# Design review: a minibinder against a bacterial GTP-binding protein

The target was a bacterial GTP-binding protein, or possibly one domain of it: MPIENHSLVNELPEYKDQIHELKMNDENFRRLFEEYHFLTHEIENIEKEIVLASTMEEEEFKKRRLHLKDTMFDMLRKAKDSEATA

The starting minibinder was: SLPRGRILLLFTVYAPDGSTLTFSLVQLEDGTFQLRVKQYNDDTEGFDVLVFPQDEIGVEIDADNLDEVEAQLRRNAERNIDAYLERFARLRRQ

The two are predicted to dock like this:
């Protein structure tokens, strides 16, 4: 089931090329990418009431998702900066 | 199509092929447990799911000691990682 509205590419479109490159070439980034999309999918399932969770549990998932996005953003920024100086 | 349930445990195991497998222990409304295992599928940009009913989980579930249950589930998942990968590969061939 695709995760289109909250995909990392949709949220950081200026890093589309770096997302593709790191997803293919950086195992650590790929793990973060997959965990981000998993949390996005589960948050949607909670909001659709397919998965039962308390408000605190859903907020914990949202905080983890945000932390993953921030971590990946830093990696993408560094990759793009390195391309500009290489 | 999955029955409604509450996630009691959620953890990730990194597979040798570089993919991430996410394990959820879910308690259904009738009080029984399921283990749900998800793998991201780049082709569909979604998740493939394996569902194991309580008698197929291979670990006794003590809801009063979830830390130990998670440790046992994680060890079992790591021990059987190739079997999970083969099951996901079989799903994709259908």
């Amino acid at each position: 089931m695709p995760i289109e509205n909250h995909s990392l590419v949709n949220e950081l479109p200026e890093y589309k090329d770096q997302i593709h490159e790191l997803k293919m070439n950086d195992e650590n980034f790929r793990r973060l990418f997959e965990e981000y999309h998993f949390l996005t999918h589960e948050i949607e399932n909670i909001e659709k009431e397919i998965v039962l969770a308390s408000t605190m549990e859903e907020e914990e998932f949202k905080k983890r998702r945000l932390h993953l996005k921030d971590t990946m953003f830093d990696m993408l920024r560094k990759a793009k900066d390195s391309e500009a100086t290489a | 199509s999955l029955p409604r349930g509450r996630i009691l445990l959620l953890f990730t195991v990194y597979a040798p092929d570089g993919s991430t497998l996410t394990f959820s222990l879910v308690q259904l409304e009738d009080g029984t447990f399921q283990l749900r295992v998800k793998q991201y599928n780049d082709d569909t940009e979604g998740f493939d799911v394996l569902v194991f009913p309580q008698d197929e989980i291979g670990v006794e579930i003590d809801a009063d000691n979830l830390d130990e249950v998670e440790a046992q589930l994680r060890r079992n998942a790591e021990r059987n990682i190739d079997a999970y990968l083969e099951r996901f590969a079989r799903l994709r061939r259908q």

All structures and binding effects here were computed, so they are plausible estimates and not measurements.

## The binder's N-terminal loop and strand 4

The variant R4M appeared detrimental to predicted binding, and the starting design remained the incumbent. R4, in a binder loop, had only grazed the target's loop residues E49, I50 and L52, whereas methionine packed against them. The closer packing evidently did not make up for losing arginine, whose positive charge may have suited the acidic E49.

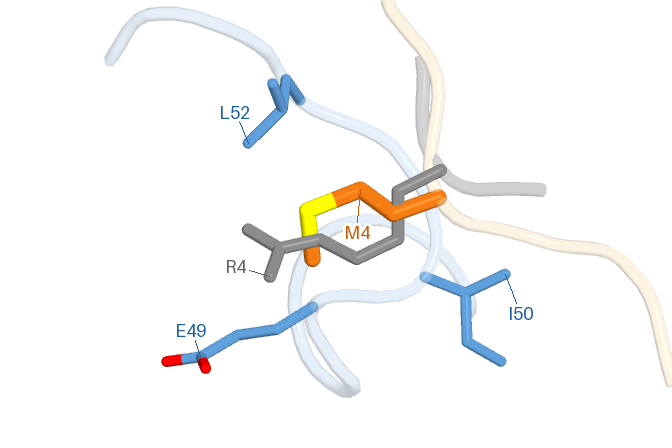
Binder edit R4M beside target E49, I50 and L52, with the old side chain in gray, the new one in orange and the target's residues in blue. In every panel, a dashed line is a polar contact in that particular model; the description keeps to bonds found in a majority of the models.

The verdict on G46Y was reduced binding in the model. G46, in the binder's strand 4, had lain at the fringe of the target's M1 and P2, and tyrosine reached P2 and H41. These contacts did not explain the decline, though glycine may have allowed a backbone shape that a bulky residue could not easily adopt.

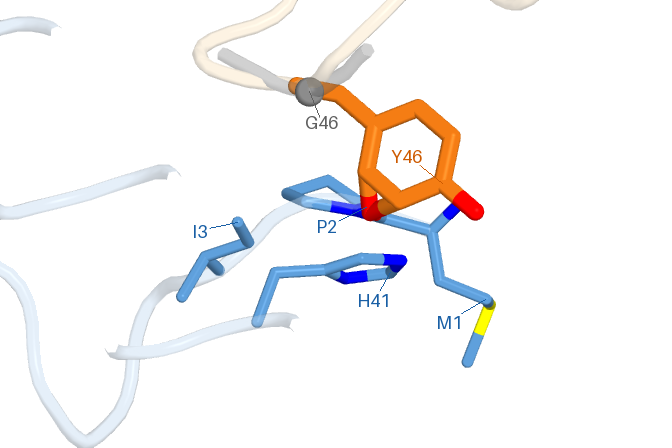
Binder edit G46Y with target M1, P2, I3 and H41.

Applied to the incumbent, E45Y was predicted to disfavor binding. E45, also in strand 4, had formed a backbone-to-backbone hydrogen bond with the target's I3. Such a bond requires no particular side chain, but a large ring might have crowded the target's N-terminus. The variant could not be placed reliably on the target, so this remained conjecture.

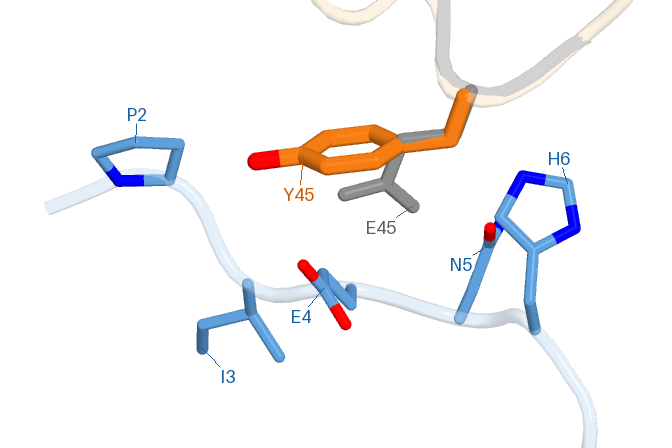
Binder edit E45Y with target P2, I3, E4, N5 and H6.

Together, R4P and T44S appeared severely detrimental to predicted binding. Both lay in binder loops, with R4 skimming the target's E49, I50 and L52, and T44 skimming its P2. The model found no convincing arrangement for the new complex. Proline could have constrained the backbone next to the binder's G5, which hydrogen-bonded to target L52, but the effects of the two edits could not be separated.

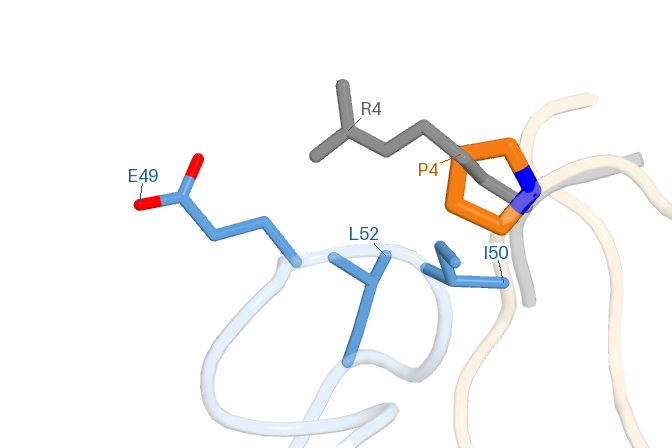
Binder edit R4P, with the variant laid onto the earlier design's pose, beside target E49, I50 and L52.

## The binder's sheet against the target's helices

The verdict on Y40R was sharply reduced predicted binding. Y40, in the binder's strand 3, had rested against the target's helical F33 and E34, and with arginine the binding mode became uncertain. Although a positive charge might have paired with E34, the result suggested that this site depended more on tyrosine's broad, flat ring.

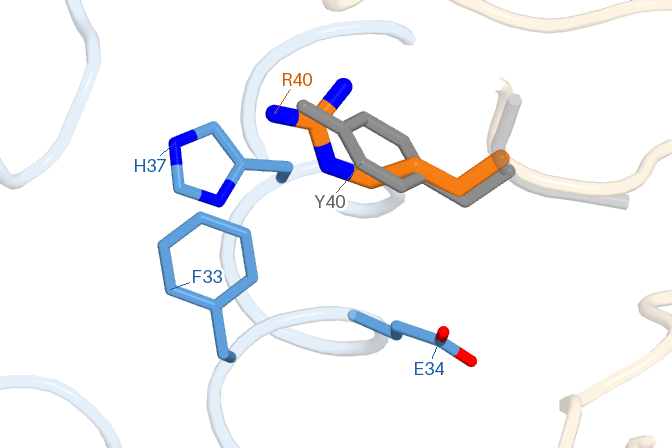
Binder edit Y40R with target F33, E34 and H37.

Applied to the incumbent, F47Y strongly disfavored binding in the model. F47, in the binder's strand 4, had nestled among the target's I3, H37, F38 and H41. The variant added only a hydroxyl, yet yielded no trustworthy pose. Plausibly the site had no room for that group, or buried it without a hydrogen-bonding partner.

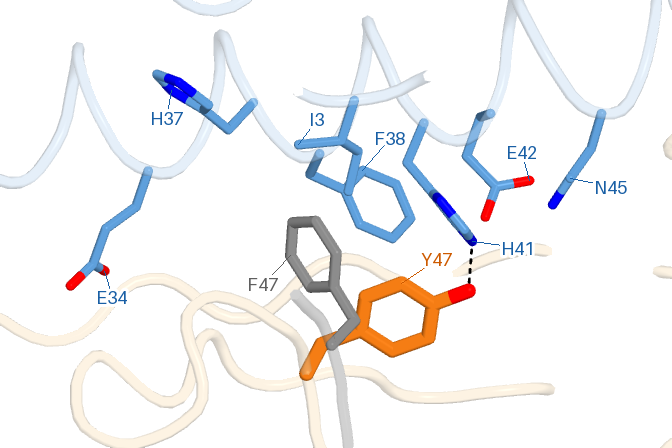
Binder edit F47Y with target I3, E34, H37, F38, H41, E42 and N45.

The pair L10R and K38F appeared beneficial to predicted binding, and this variant became the incumbent. In the binder's strand 3, K38 had lain against target F38 and formed a salt bridge with target E42. The new phenylalanine gave up that bridge and packed against the target's F38 and H41.

In the binder's strand 1, arginine kept L10's contacts with target F38 and F61 and took over the bridge to E42, although that bridge did not persist in later models. The pair may have worked by placing a ring against aromatic neighbors while moving the positive charge to another strand. Neither edit was tested alone, so neither could be credited separately.

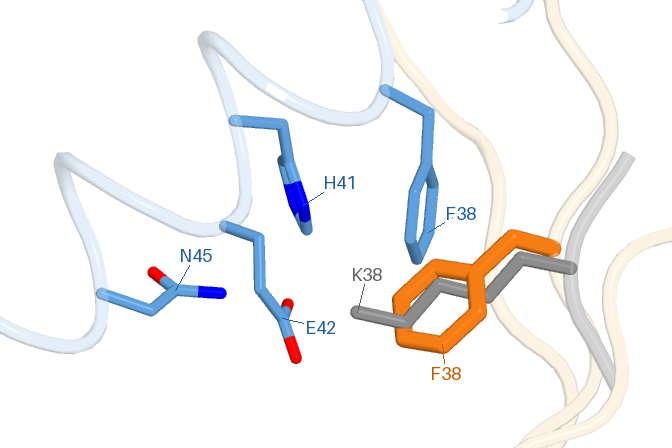
Binder edit K38F with target F38, H41, E42 and N45.

The verdict on S19G was improved computed binding, and it was carried forward in the new incumbent. S19, in the binder's strand 2, had only brushed the target's E34, and glycine was similarly marginal to R30 and E34. The contacts offered little explanation. Removing the side chain may have let the strand settle more comfortably against the helix.

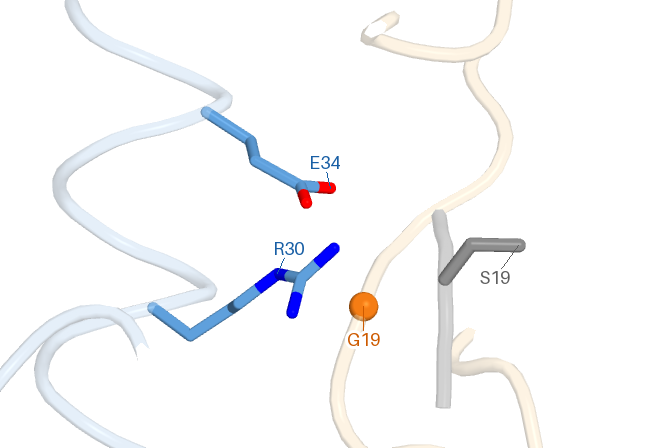
Binder edit S19G with target R30 and E34.

Applied to this incumbent, F47L was expected to disfavor binding. The binder's F47 had been packing against target H37, F38 and H41, and leucine kept F38 and H41 but lost H37. Being hydrophobic was apparently insufficient here without the shape to cover the whole patch.

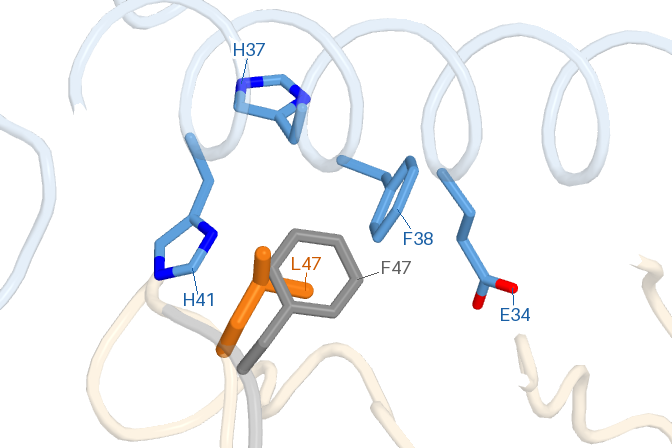
Binder edit F47L with target E34, H37, F38 and H41.

## The target's L52 loop and N-terminus

In combination, R6V and E29K appeared detrimental to modelled binding. R6, in the binder's strand 1, had leaned on target L52 and formed a salt bridge with target E57. Valine retained only the L52 contact. The binder's loop residue E29 had been in slight contact with L52, while lysine made no consistent contact with the target.

The backbone hydrogen bond between binder G5 and target I50 also disappeared. A looser hold on this loop and the missing salt bridge were plausible causes, but the decline could not be assigned to either edit alone.

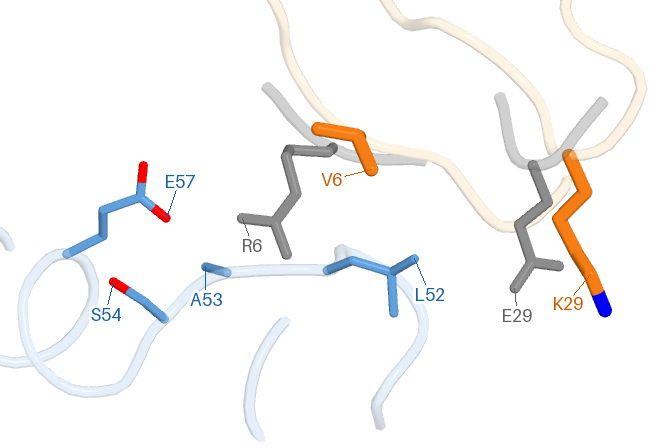
Binder edits R6V and E29K with target L52, A53, S54 and E57.

The verdict on E45Q was essentially unchanged predicted binding, so the incumbent stood. By this stage the binder's E45 had no persistent contact with the target, and glutamine had none either. The negative charge seemed dispensable. Set beside the earlier tyrosine, this suggested that a similarly sized polar residue was easier to accommodate than a bulky ring.

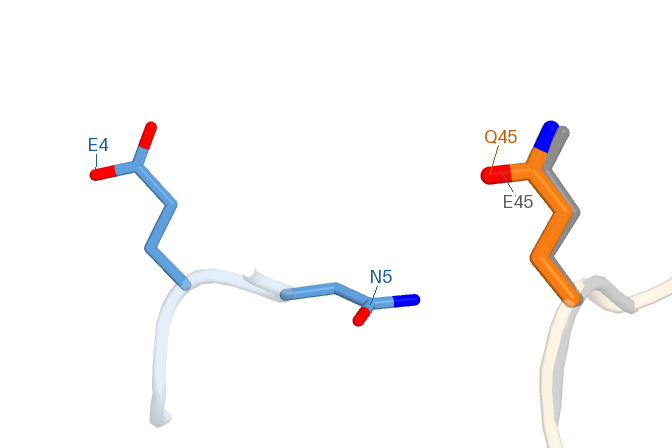
Binder edit E45Q with target E4 and N5.

Applied to the incumbent, R4F disfavored predicted binding. The binder's R4 now donated a hydrogen bond to the backbone of target E49 and lay against I50. Phenylalanine spread across E49, I50, V51 and L52 but could not make that bond. The binder also lost G5's backbone bond to I50 and R6's salt bridge to E57. As with methionine, more hydrophobic contact seemed a poor exchange for arginine, and here it may have displaced the neighboring polar interactions.

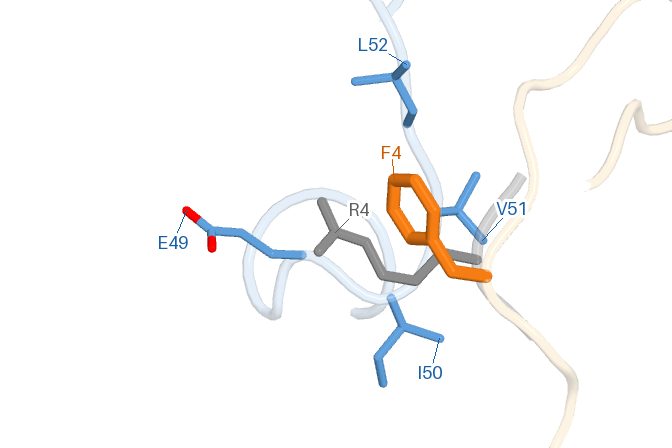
Binder edit R4F with target E49, I50, V51 and L52.

## Around the target's E34 and F38

F47I appeared inconsequential for computed binding and was not carried forward. Isoleucine preserved the binder's contacts with target H37, F38 and H41 and also reached I3, while binder F38 gained packing against target E42. An aromatic ring was therefore not essential at position 47. Isoleucine may have fared better than leucine because it kept H37 covered, or because its branching near the backbone suits a strand.

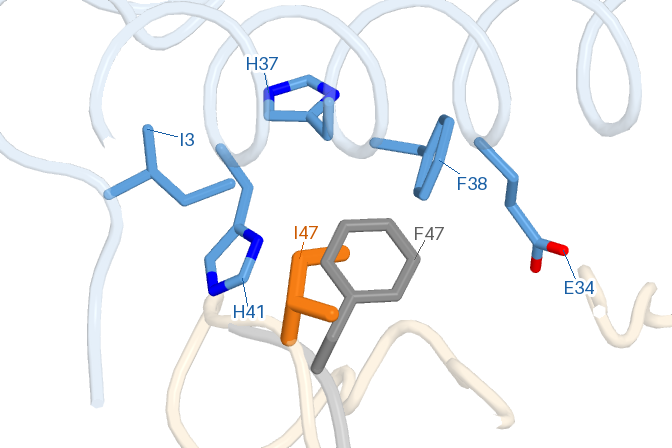
Binder edit F47I with target I3, E34, H37, F38 and H41.

The verdict on Y40L was weaker predicted binding. The binder's Y40 had covered target F33, E34 and H37, but leucine no longer reached H37. Elsewhere, binder R6 lost its packing on L52 and binder D42 lost its salt bridge to K23.

The variant did gain a salt bridge from binder R10 to target E42, a backbone hydrogen bond from binder T44 to target E4, and packing of binder E45 on target I3. These gains did not offset the losses. Together with Y40R, the result suggested that tyrosine's broad ring helped seat the binder on the helix.

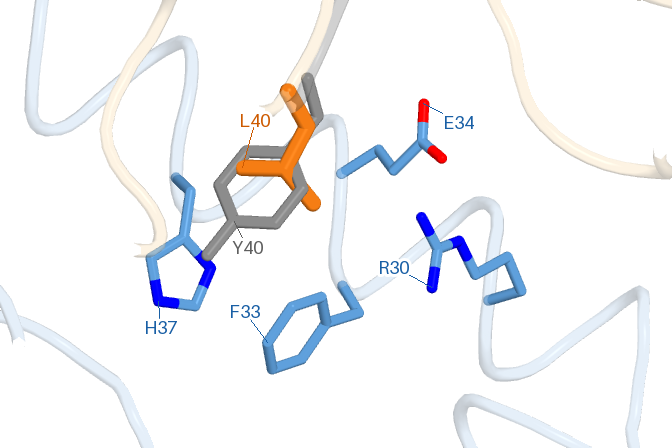
Binder edit Y40L with target R30, F33, E34 and H37.

Applied to the incumbent, R10K was roughly binding-neutral in the model, and arginine stayed. The binder's R10 had packed against target F38 and F61, whereas lysine touched only F38. Both residues offer a long aliphatic stem and a positive tip, which may have made them interchangeable despite the lost F61 contact.

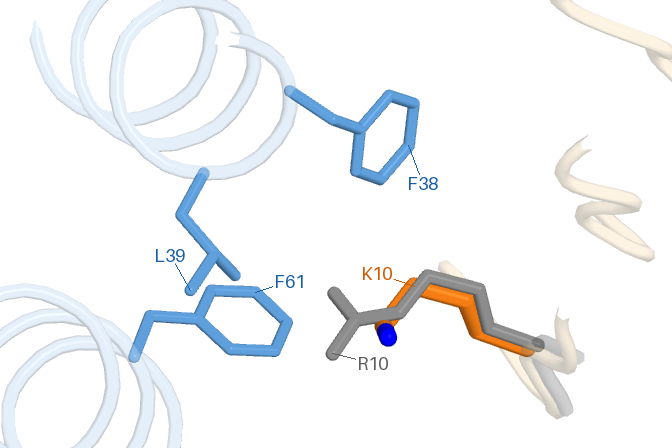
Binder edit R10K with target F38, L39 and F61.

T22F appeared beneficial to predicted binding and joined the incumbent. T22, in the binder's strand 2, had contacted only target F38, while phenylalanine extended across E34, E35 and F38. Binder R10 lost its own contact with target F38. The ring probably covered this part of the helix more fully, lying against both the aromatic residue and the aliphatic stems of the glutamates.

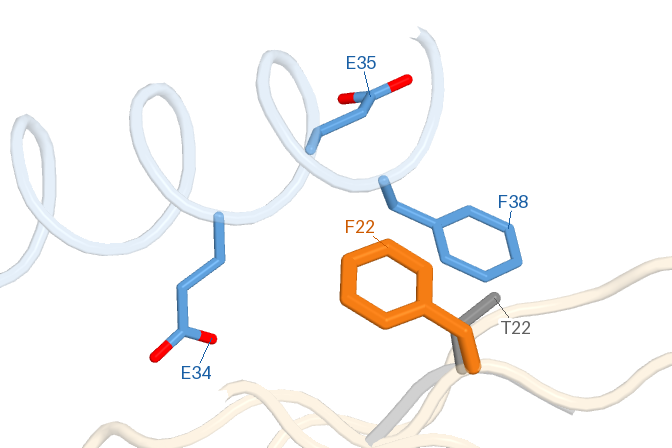
Binder edit T22F with target E34, E35 and F38.

## The resulting design

The best design overall carried L10R, S19G, T22F and K38F. Its predicted binding was far better than that of the starting design, and its interface was modelled with confidence.

Its sequence was: SLPRGRILLRFTVYAPDGGTLFFSLVQLEDGTFQLRVFQYNDDTEGFDVLVFPQDEIGVEIDADNLDEVEAQLRRNAERNIDAYLERFARLRRQ

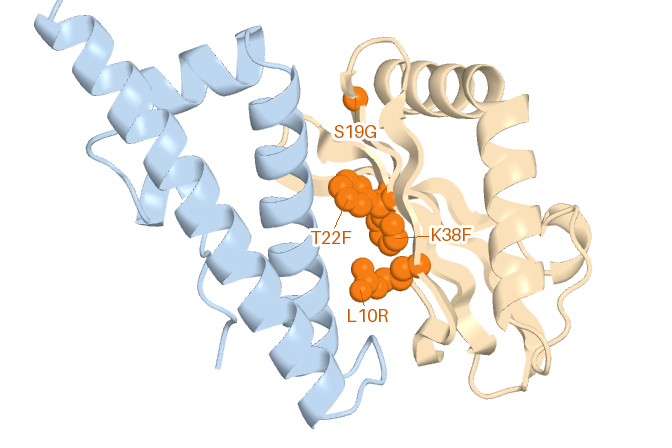
The whole final complex, with the target in pale blue, the binder in pale orange and the side chains that differ from the start as orange spheres.

## What this target wants from a binder

The predictions favored broad, well-fitted packing along the target's helix from F33 to H41, centered on F38. The binder supplied this with phenylalanines at 22 and 38, tyrosine at 40, and phenylalanine or isoleucine at 47. Arginine or lysine served at binder position 10, although R10 and F38 had been introduced only as a pair. Glycine was preferred to serine at 19.

At the target's E49 to L52 loop, the models favored retaining binder R4, G5 and R6. G5 made backbone hydrogen bonds to I50 and L52, and R6 bridged to E57. Other contacts persisted without being tested by edits: binder I7 on target V51, Y14 on R31, T20 hydrogen-bonded to E34, and D42 paired with K23 and, in the final model, R30.

The predictions argued against hydrophobic replacements for binder R4, tyrosine at 45, 46 or 47, leucine at 40 or 47, and arginine at 40. Extra contact alone was a poor guide: the favored side chains fitted the target's helix while leaving the polar anchors to its loop intact.